# Fitting an antibody to a BlaI/MecI/CopY family regulator

How does an antibody grip a surface that is mostly polar? That was the problem posed by our target, a bacterial transcriptional regulator of the BlaI/MecI/CopY family. Its site mixed hydroxyls, amides and charges of both signs with a few hydrophobic side chains, and burying polar groups means replacing the hydrogen bonds they make with water.

The target was: MKRLTAKEEEIMGWFWQKGPLFVKELLEYYEEPKPHFNTLSTIVRGLEEKSFLAHKNFGNSYQYYAVLTEKEYSNGTLKNVIAKYFNNSYLGVVSTLIKEEDISVDDLRKLIDDVEQGNRK

The starting antibody Fv was: VH: QVHLQQSGAELLRPGTSVKMSCKASGYTFTSYGIGWTKQRPGHGLEWIGDIDPNNGYINYNEKFKGKATLTADKSSSTAYMQFSSLTSEDSAIYYCARLPYDLTKPNGIDYWGQGTSVTVSS VL: DIILTQDELSNPVTSGESVSISCRSSKSLEILEDLSVLNWFLQRPGQSPQLLIYLASRRASGVSDRFSGSGSGTDFTLEISRVKAEDVGVYYCQQLYTAPITFGGGTKLEIK

Computed backbone of the complex, before any changes:
Amino acid sequence: MKRLTAKEEEIMGWFWQKGPLFVKELLEYYEEPKPHFNTLSTIVRGLEEKSFLAHKNFGNSYQYYAVLTEKEYSNGTLKNVIAKYFNNSYLGVVSTLIKEEDISVDDLRKLIDDVEQGNRK
Amino acid sequence: QVHLQQSGAELLRPGTSVKMSCKASGYTFTSYGIGWTKQRPGHGLEWIGDIDPNNGYINYNEKFKGKATLTADKSSSTAYMQFSSLTSEDSAIYYCARLPYDLTKPNGIDYWGQGTSVTVSS
Amino acid sequence: DIILTQDELSNPVTSGESVSISCRSSKSLEILEDLSVLNWFLQRPGQSPQLLIYLASRRASGVSDRFSGSGSGTDFTLEISRVKAEDVGVYYCQQLYTAPITFGGGTKLEIK
Repeated sequence: MKRLTAKEEEIMGWFWQKGPLFVKELLEYYEEPKPHFNTLSTIVRGLEEKSFLAHKNFGNSYQYYAVLTEKEYSNGTLKNVIAKYFNNSYLGVVSTLIKEEDISVDDLRKLIDDVEQGNRK
Repeated sequence: QVHLQQSGAELLRPGTSVKMSCKASGYTFTSYGIGWTKQRPGHGLEWIGDIDPNNGYINYNEKFKGKATLTADKSSSTAYMQFSSLTSEDSAIYYCARLPYDLTKPNGIDYWGQGTSVTVSS
Repeated sequence: DIILTQDELSNPVTSGESVSISCRSSKSLEILEDLSVLNWFLQRPGQSPQLLIYLASRRASGVSDRFSGSGSGTDFTLEISRVKAEDVGVYYCQQLYTAPITFGGGTKLEIK
């Protein structure tokens, strides 16, 4: 999975939130100073070339939509971080979060209980 | 053969209006933007604004808001620029140019009209 | 608005020499990695502008390989090797990163 630049992630975020968009409609979500329409169109076409977006034809205009979901992208990004910085140790990530006090032991107990209750069916 | 044909030279009095045209041929008019540029002797190139003929969206240079009005007519494949309240500072050559929606494709950027000379005299 | 600043050339250039023309942007023009929205045009006397370089470094179709563009972000350079009489004119940089489109003030090339 190719990593997106910050500008590309911002654009994908709008498609994930709003669904299908024409570039004109996407431009309306930008604050001033807005990108020029043709520059935004160029980036959107690049995301289609990378297979993050596809389009439908509406006469002389393209309506773009996301083909890669936010969950799919997020999962790929998380796996890359875990592979690179945690040597593929998912429990190492959990251990780090406990040490940094981002997750309590009580939170983990609740999660384990929820999983165990889901599995009893 | 992409071509942008601009209307002829204009000699006008101060305080009047002018509407100049840019007729496109050789391509699908609504698939590209049209931009307008002013050039006075010794003043370089000033972008006035651009219009998307497909949906009518316009980007104006703030300097020209209230002065210039951009329109496009899909049925005649023609873009227009109107200037109001003419002064001697509006005496210039005005160019139209095609703007591509994919800037990685150079063939859209390189098409300019021949220019319209506007002279405002008392 | 994005301001593009071009320096003047101090003196006319001798035919056959190389020359560099600079363009500096008040904001980064980079839209993607190694992709900056800056164009270079030549306007010869009495003519419409002609595209030389697009996206900072890509030569337009039919433009001599004596012209090359470089730079990214905020600092850009147009290089002209073996300057010829036909290169006389004014060179403009242009950005399309934000609306409105803006041009540099121009750099006049003269041969002596």

Residues marked HC or LC belong to the binder's heavy or light chain, and unmarked residues belong to the target. Numbering runs sequentially along each chain, without an antibody scheme. Every structure and binding outcome here was predicted by computer, and none was measured.

## Round 1

For the binder carrying HC N54G + HC Y101E + LC A99N, the predicted association was favored over the starting design. Like the tyrosine before it, HC Glu101 rested against Phe37, but it traded a backbone hydrogen bond to Ser41 for a salt bridge with Arg45. LC Asn99 kept alanine's contact with His36 and added a main-chain hydrogen bond to Lys34, while HC position 54 stayed peripheral.

Elsewhere, HC Asn55 gained a backbone hydrogen bond to Lys24, HC Lys105 paired with Glu49, and HC Leu103 left Thr39. Better charge matching probably helped, though no edit could claim sole credit. All three were carried forward.

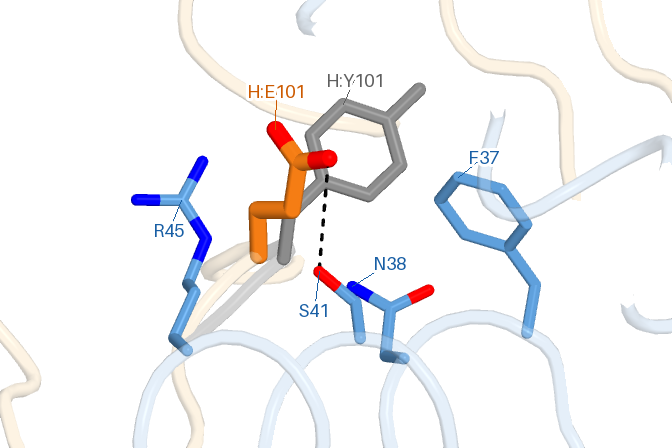
HC Y101E is shown with the old side chain in gray, the new one in orange, and target Phe37, Asn38, Ser41 and Arg45 in blue. Only one of the repeated predictions is pictured each time, with dashes for its possible hydrogen bonds; the text follows the consensus of the predictions, so the two can differ.

## Round 2

After HC E101F + LC L96G, the modelled interface was plausibly less stable than in the running best. HC Phe101 made a backbone hydrogen bond to Ser41 but lost the Phe37 packing and the Arg45 salt bridge, which a neutral ring cannot form. LC Gly96 retained the backbone bond to Thr39. HC Gly54 gained a bond to Asn60, while HC Asn55 lost its bond to Lys24. The missing ion pair was a likely cost, and neither edit was kept.

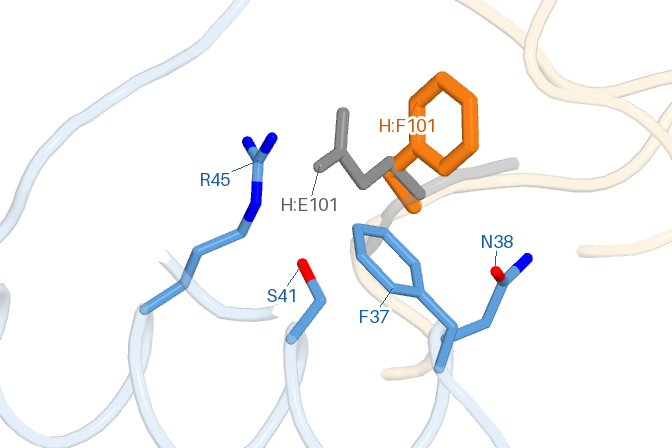
HC E101F is shown beside target Phe37, Asn38, Ser41 and Arg45.

## Round 3

Under LC Y97L + LC I101V, predicted binding was better. LC Leu97 gave up tyrosine's contact with Lys7 but preserved the main-chain hydrogen bond to His36, which needed no aromatic ring. LC Val101 still lay against His36, and LC Leu96 now joined it. Smaller side chains may have let this loop settle around the histidine. Both edits entered the running best.

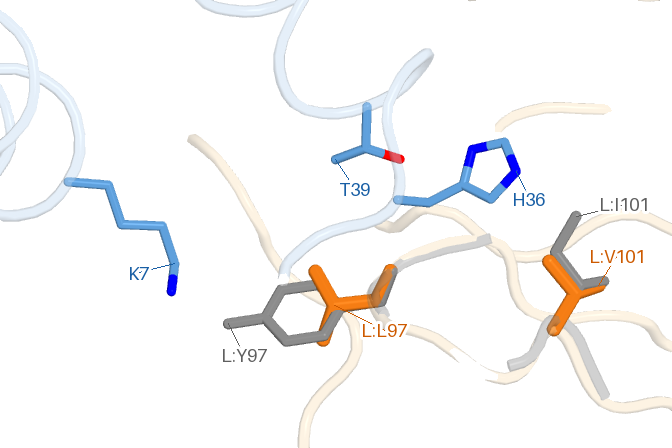
LC Y97L + LC I101V are shown with target Lys7, His36 and Thr39.

## Round 4

With HC D50P + HC L99S + HC D102N, the computed association was strongly disfavored. Previously, HC Asp50 had hydrogen-bonded to His36, HC Leu99 had grazed Asn38, and HC Asp102 had leaned on Arg45. Proline could not reproduce aspartate's side-chain bonding, but no reliable pose emerged to test that explanation. The edits were discarded.

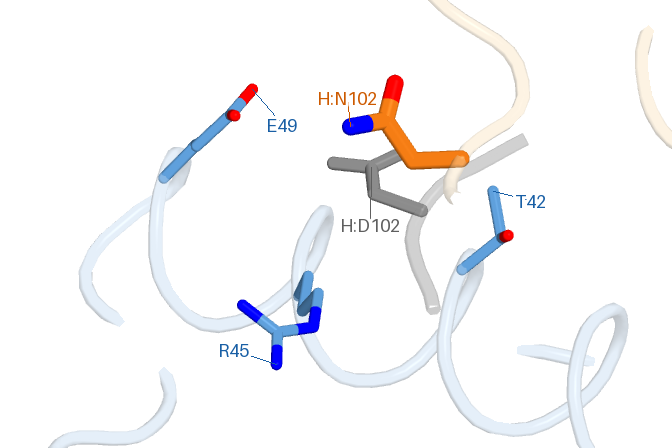
HC D102N is shown near target Thr42, Arg45 and Glu49, with the variant laid onto the earlier design's pose.

## Round 5

After HC D52N + LC L32T, the predicted interface was plausibly more stable. HC position 52 only brushed Phe37, before and after. LC Thr32 stayed against Glu8, as leucine had, and LC Ile31 lost a contact with Thr39. The contacts did not explain the gain, although a small polar residue might suit a neighboring carboxylate better than leucine. Both edits were retained.

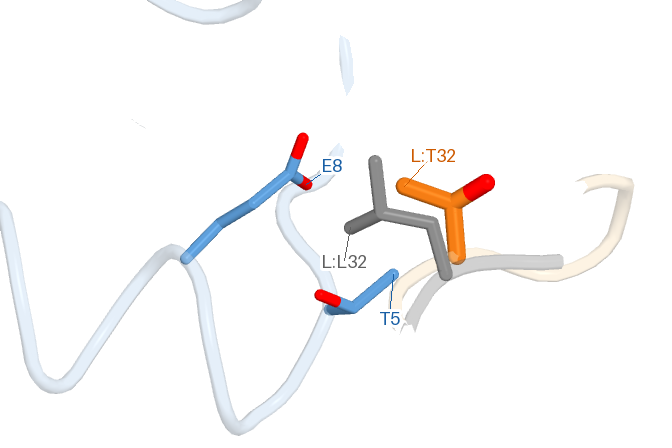
LC L32T is shown beside target Thr5 and Glu8.

## Round 6

Under HC G54L + HC E101W, computed binding was worse. HC Leu54 reached Asn60, which glycine had scarcely met, and HC Trp101 touched Asn38 as well as Phe37. However, the Arg45 salt bridge disappeared, along with hydrogen bonds from HC Thr30 to Asn60 and HC Asn55 to Lys24. Extra packing apparently could not repay those polar losses, so the running best stood.

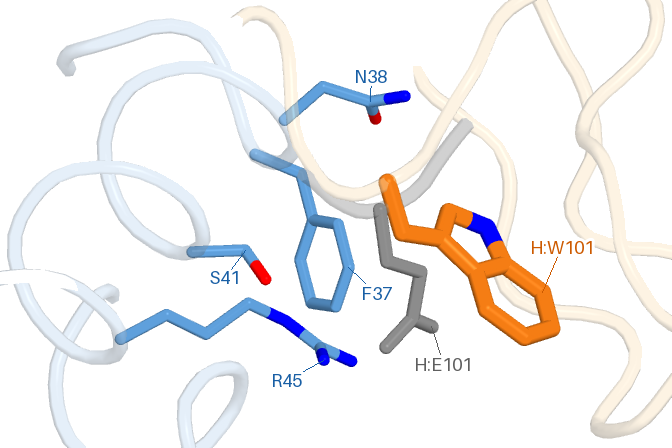
HC E101W is shown with target Phe37, Asn38, Ser41 and Arg45.

## Round 7

For the binder carrying HC D102G + LC L96F, the modelled association was heavily disfavored. HC Gly102 lost nearly all of aspartate's contact with Arg45. LC Phe96 kept the backbone bond to Thr39 but no longer pressed against His36. The bonds from HC Asn55 to Lys24 and HC Glu101 to Ser41 also went. A looser heavy-chain loop or an ill-fitting ring could have been responsible, and both edits were dropped.

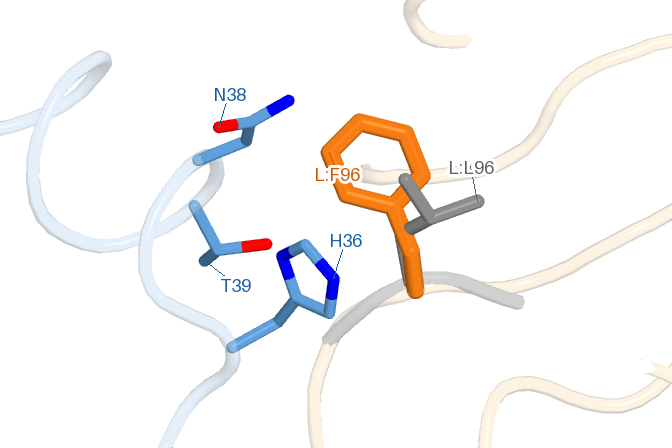
LC L96F is shown near target His36, Asn38 and Thr39.

## Round 8

After HC D50T + HC T104D, the interface was predicted to be far less stable. The binder could not be placed with confidence, so only the old contacts offered clues: HC Asp50 had bonded to His36, whereas HC Thr104 had merely skimmed Thr42. That cast suspicion on losing the aspartate, without clearing the new charge. Neither edit survived.

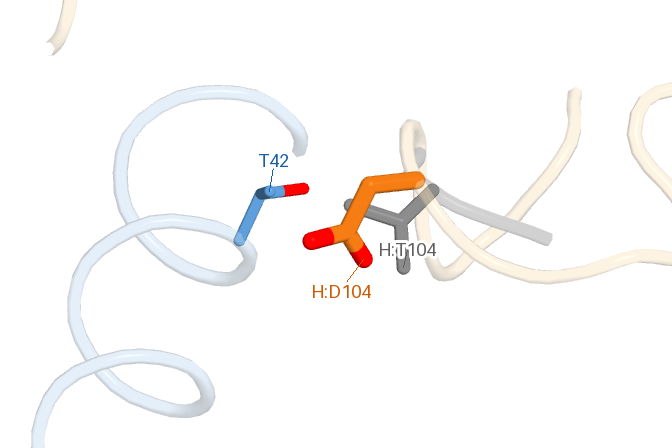
HC T104D is shown beside target Thr42.

## Round 9

Under HC N55S + HC L103I, expected binding was worse. HC Ser55 lost the bond to Lys24 and found no lasting partner. HC Ile103 reproduced leucine's contacts with Asn38, Thr39 and Thr42, yet the hydrogen bonds to Asn60 and Ser41 vanished, as did HC Asp102's packing against Arg45. Even these conservative edits seemed to disturb their neighbors, and they were set aside.

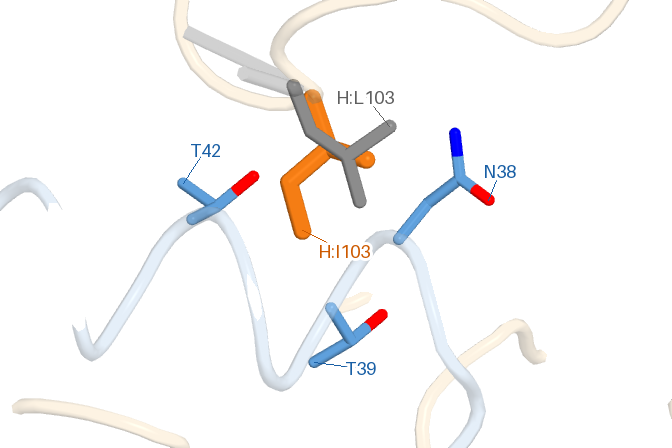
HC L103I is shown with target Asn38, Thr39 and Thr42.

## Round 10

With HC D50S + LC I31R, the predicted association was strongly disfavored. His36 again lost its aspartate partner. LC Ile31 had nestled against Lys7 and Ile43, where a long, positive side chain might be unwelcome. Without a trustworthy pose, both explanations remained conjecture. The running best was unchanged.

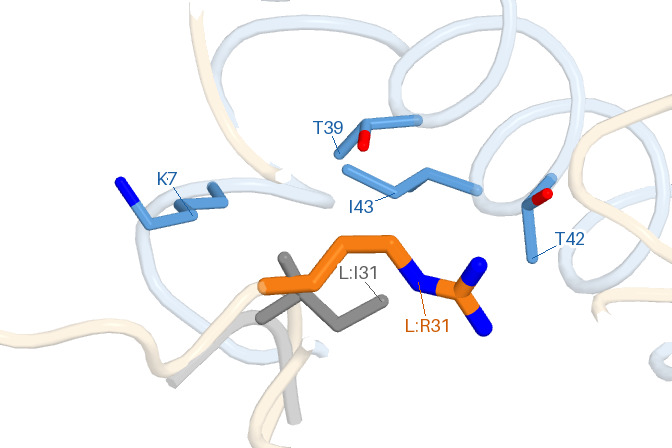
LC I31R is shown near target Lys7, Thr39, Thr42 and Ile43, with the variant laid onto the earlier design's pose.

## Round 11

After HC Y57V + HC D102T + LC T32L, the computed interface was plausibly much less stable. HC Val57 kept Phe37 but exchanged Leu27 for Lys24, and LC Leu32 still met Glu8. HC Thr102 removed a negative charge near Glu49 and touched Ser41 and Thr42 as well as Arg45. Meanwhile, the hydrogen bonds to Lys24 and Ser41 were lost, with HC Leu103's packing against Thr42. These losses may have outweighed any relief from repulsion. None of the edits was kept.

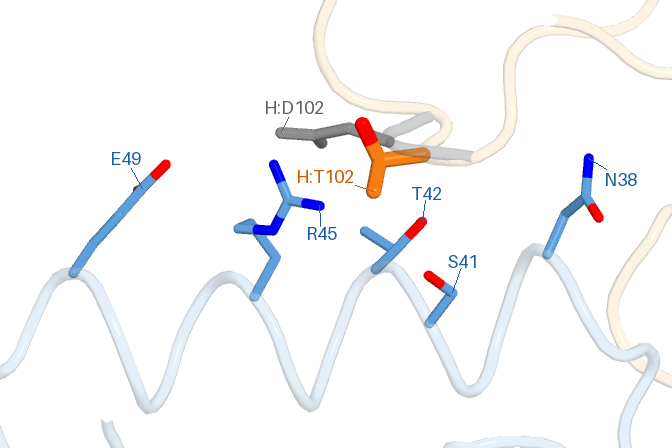
HC D102T is shown among target Asn38, Ser41, Thr42, Arg45 and Glu49.

## Round 12

Under HC E101W + HC L103F, modelled binding was worse. HC Trp101 held on to Phe37 and Ser41 but forfeited the Arg45 salt bridge. HC Phe103 kept its backbone bond to Thr42 while ceasing to pack against that residue. Large rings seemed a poor trade along this helix, and both were rejected.

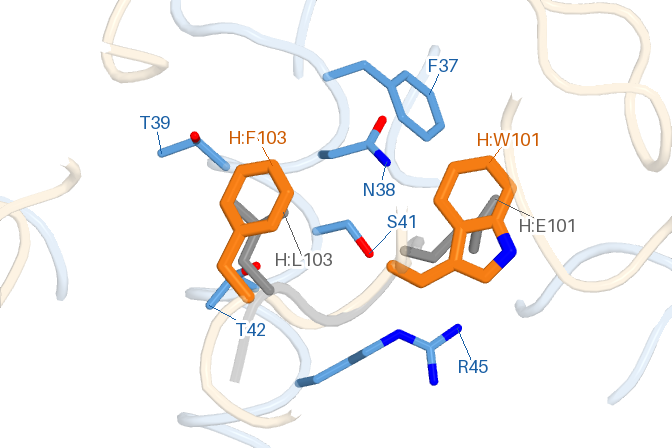
HC E101W + HC L103F are shown with target Phe37, Asn38, Thr39, Ser41, Thr42 and Arg45.

## Round 13

For the binder carrying HC P100F + HC E101S + LC I31L, the computed association was sharply disfavored. The edits replaced a rigid proline that had made a backbone bond to Asn38, the glutamate paired with Arg45, and the isoleucine beside Lys7 and Ile43. The resulting pose was too uncertain to show which mattered, and the running best stayed.

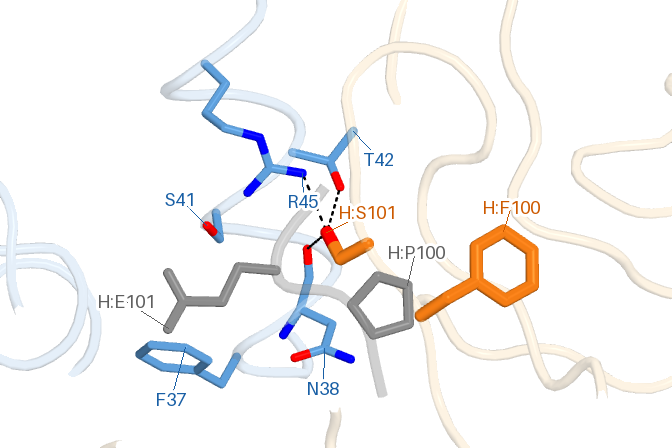
HC E101S + HC P100F are shown near target Phe37, Asn38, Ser41, Thr42 and Arg45.

## Round 14

After HC P100Y + LC V37A, the modelled interface was plausibly far less stable. HC Tyr100 preserved the backbone bond to Asn38, and LC position 37 remained at the fringe of Thr39. Next to the new tyrosine, however, HC Glu101 lost its bonds to both Ser41 and Arg45. Proline had perhaps held the loop in a shape that presented the glutamate. The edits were not adopted.

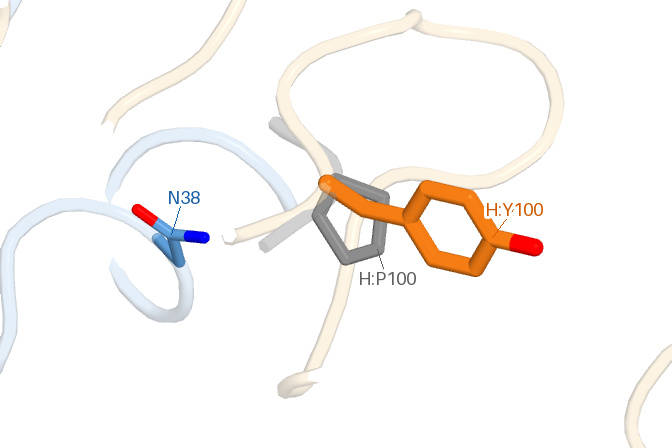
HC P100Y is shown beside target Asn38.

## What this target wanted

The best design overall came from round 5 and carried HC D52N + HC N54G + HC Y101E + LC L32T + LC Y97L + LC A99N + LC I101V. Its predicted binding was far better than at the start, with moderate confidence in the modelled interface.

Its sequence was: VH: QVHLQQSGAELLRPGTSVKMSCKASGYTFTSYGIGWTKQRPGHGLEWIGDINPGNGYINYNEKFKGKATLTADKSSSTAYMQFSSLTSEDSAIYYCARLPEDLTKPNGIDYWGQGTSVTVSS VL: DIILTQDELSNPVTSGESVSISCRSSKSLEITEDLSVLNWFLQRPGQSPQLLIYLASRRASGVSDRFSGSGSGTDFTLEISRVKAEDVGVYYCQQLLTNPVTFGGGTKLEIK

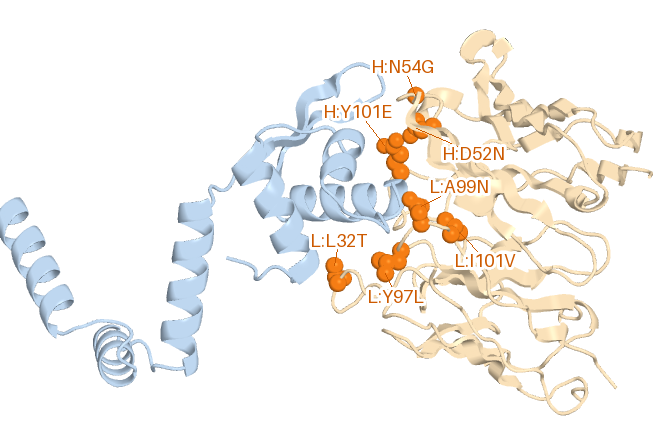
The final complex is shown with the target in pale blue, the binder in pale orange, and side chains that differ from the start as orange spheres.

Because edits always came in groups, the preferences at individual positions remained inferences. Along the target helix from Phe37 to Arg45, the predictions favored a rigid HC Pro100, an acidic HC Glu101 paired with Arg45, HC Asp102 despite its nearness to Glu49, and an aliphatic HC Leu103. Around His36, they favored hydrogen bonding from HC Asp50, aliphatic packing from LC Leu96 and LC Val101, and main-chain bonds from LC Leu97 and LC Asn99. At the edges, they favored HC Asn55 by Lys24, aromatic HC Tyr57 on Leu27 and Phe37, hydrophobic LC Ile31 on Ile43, and small, polar LC Thr32 by Glu8.

The predictions argued most strongly against replacing HC Asp50, HC Pro100, HC Asp102 or LC Ile31, and also against aromatic bulk at HC positions 101 and 103. Overall, they favored an intact network of polar contacts over extra packing.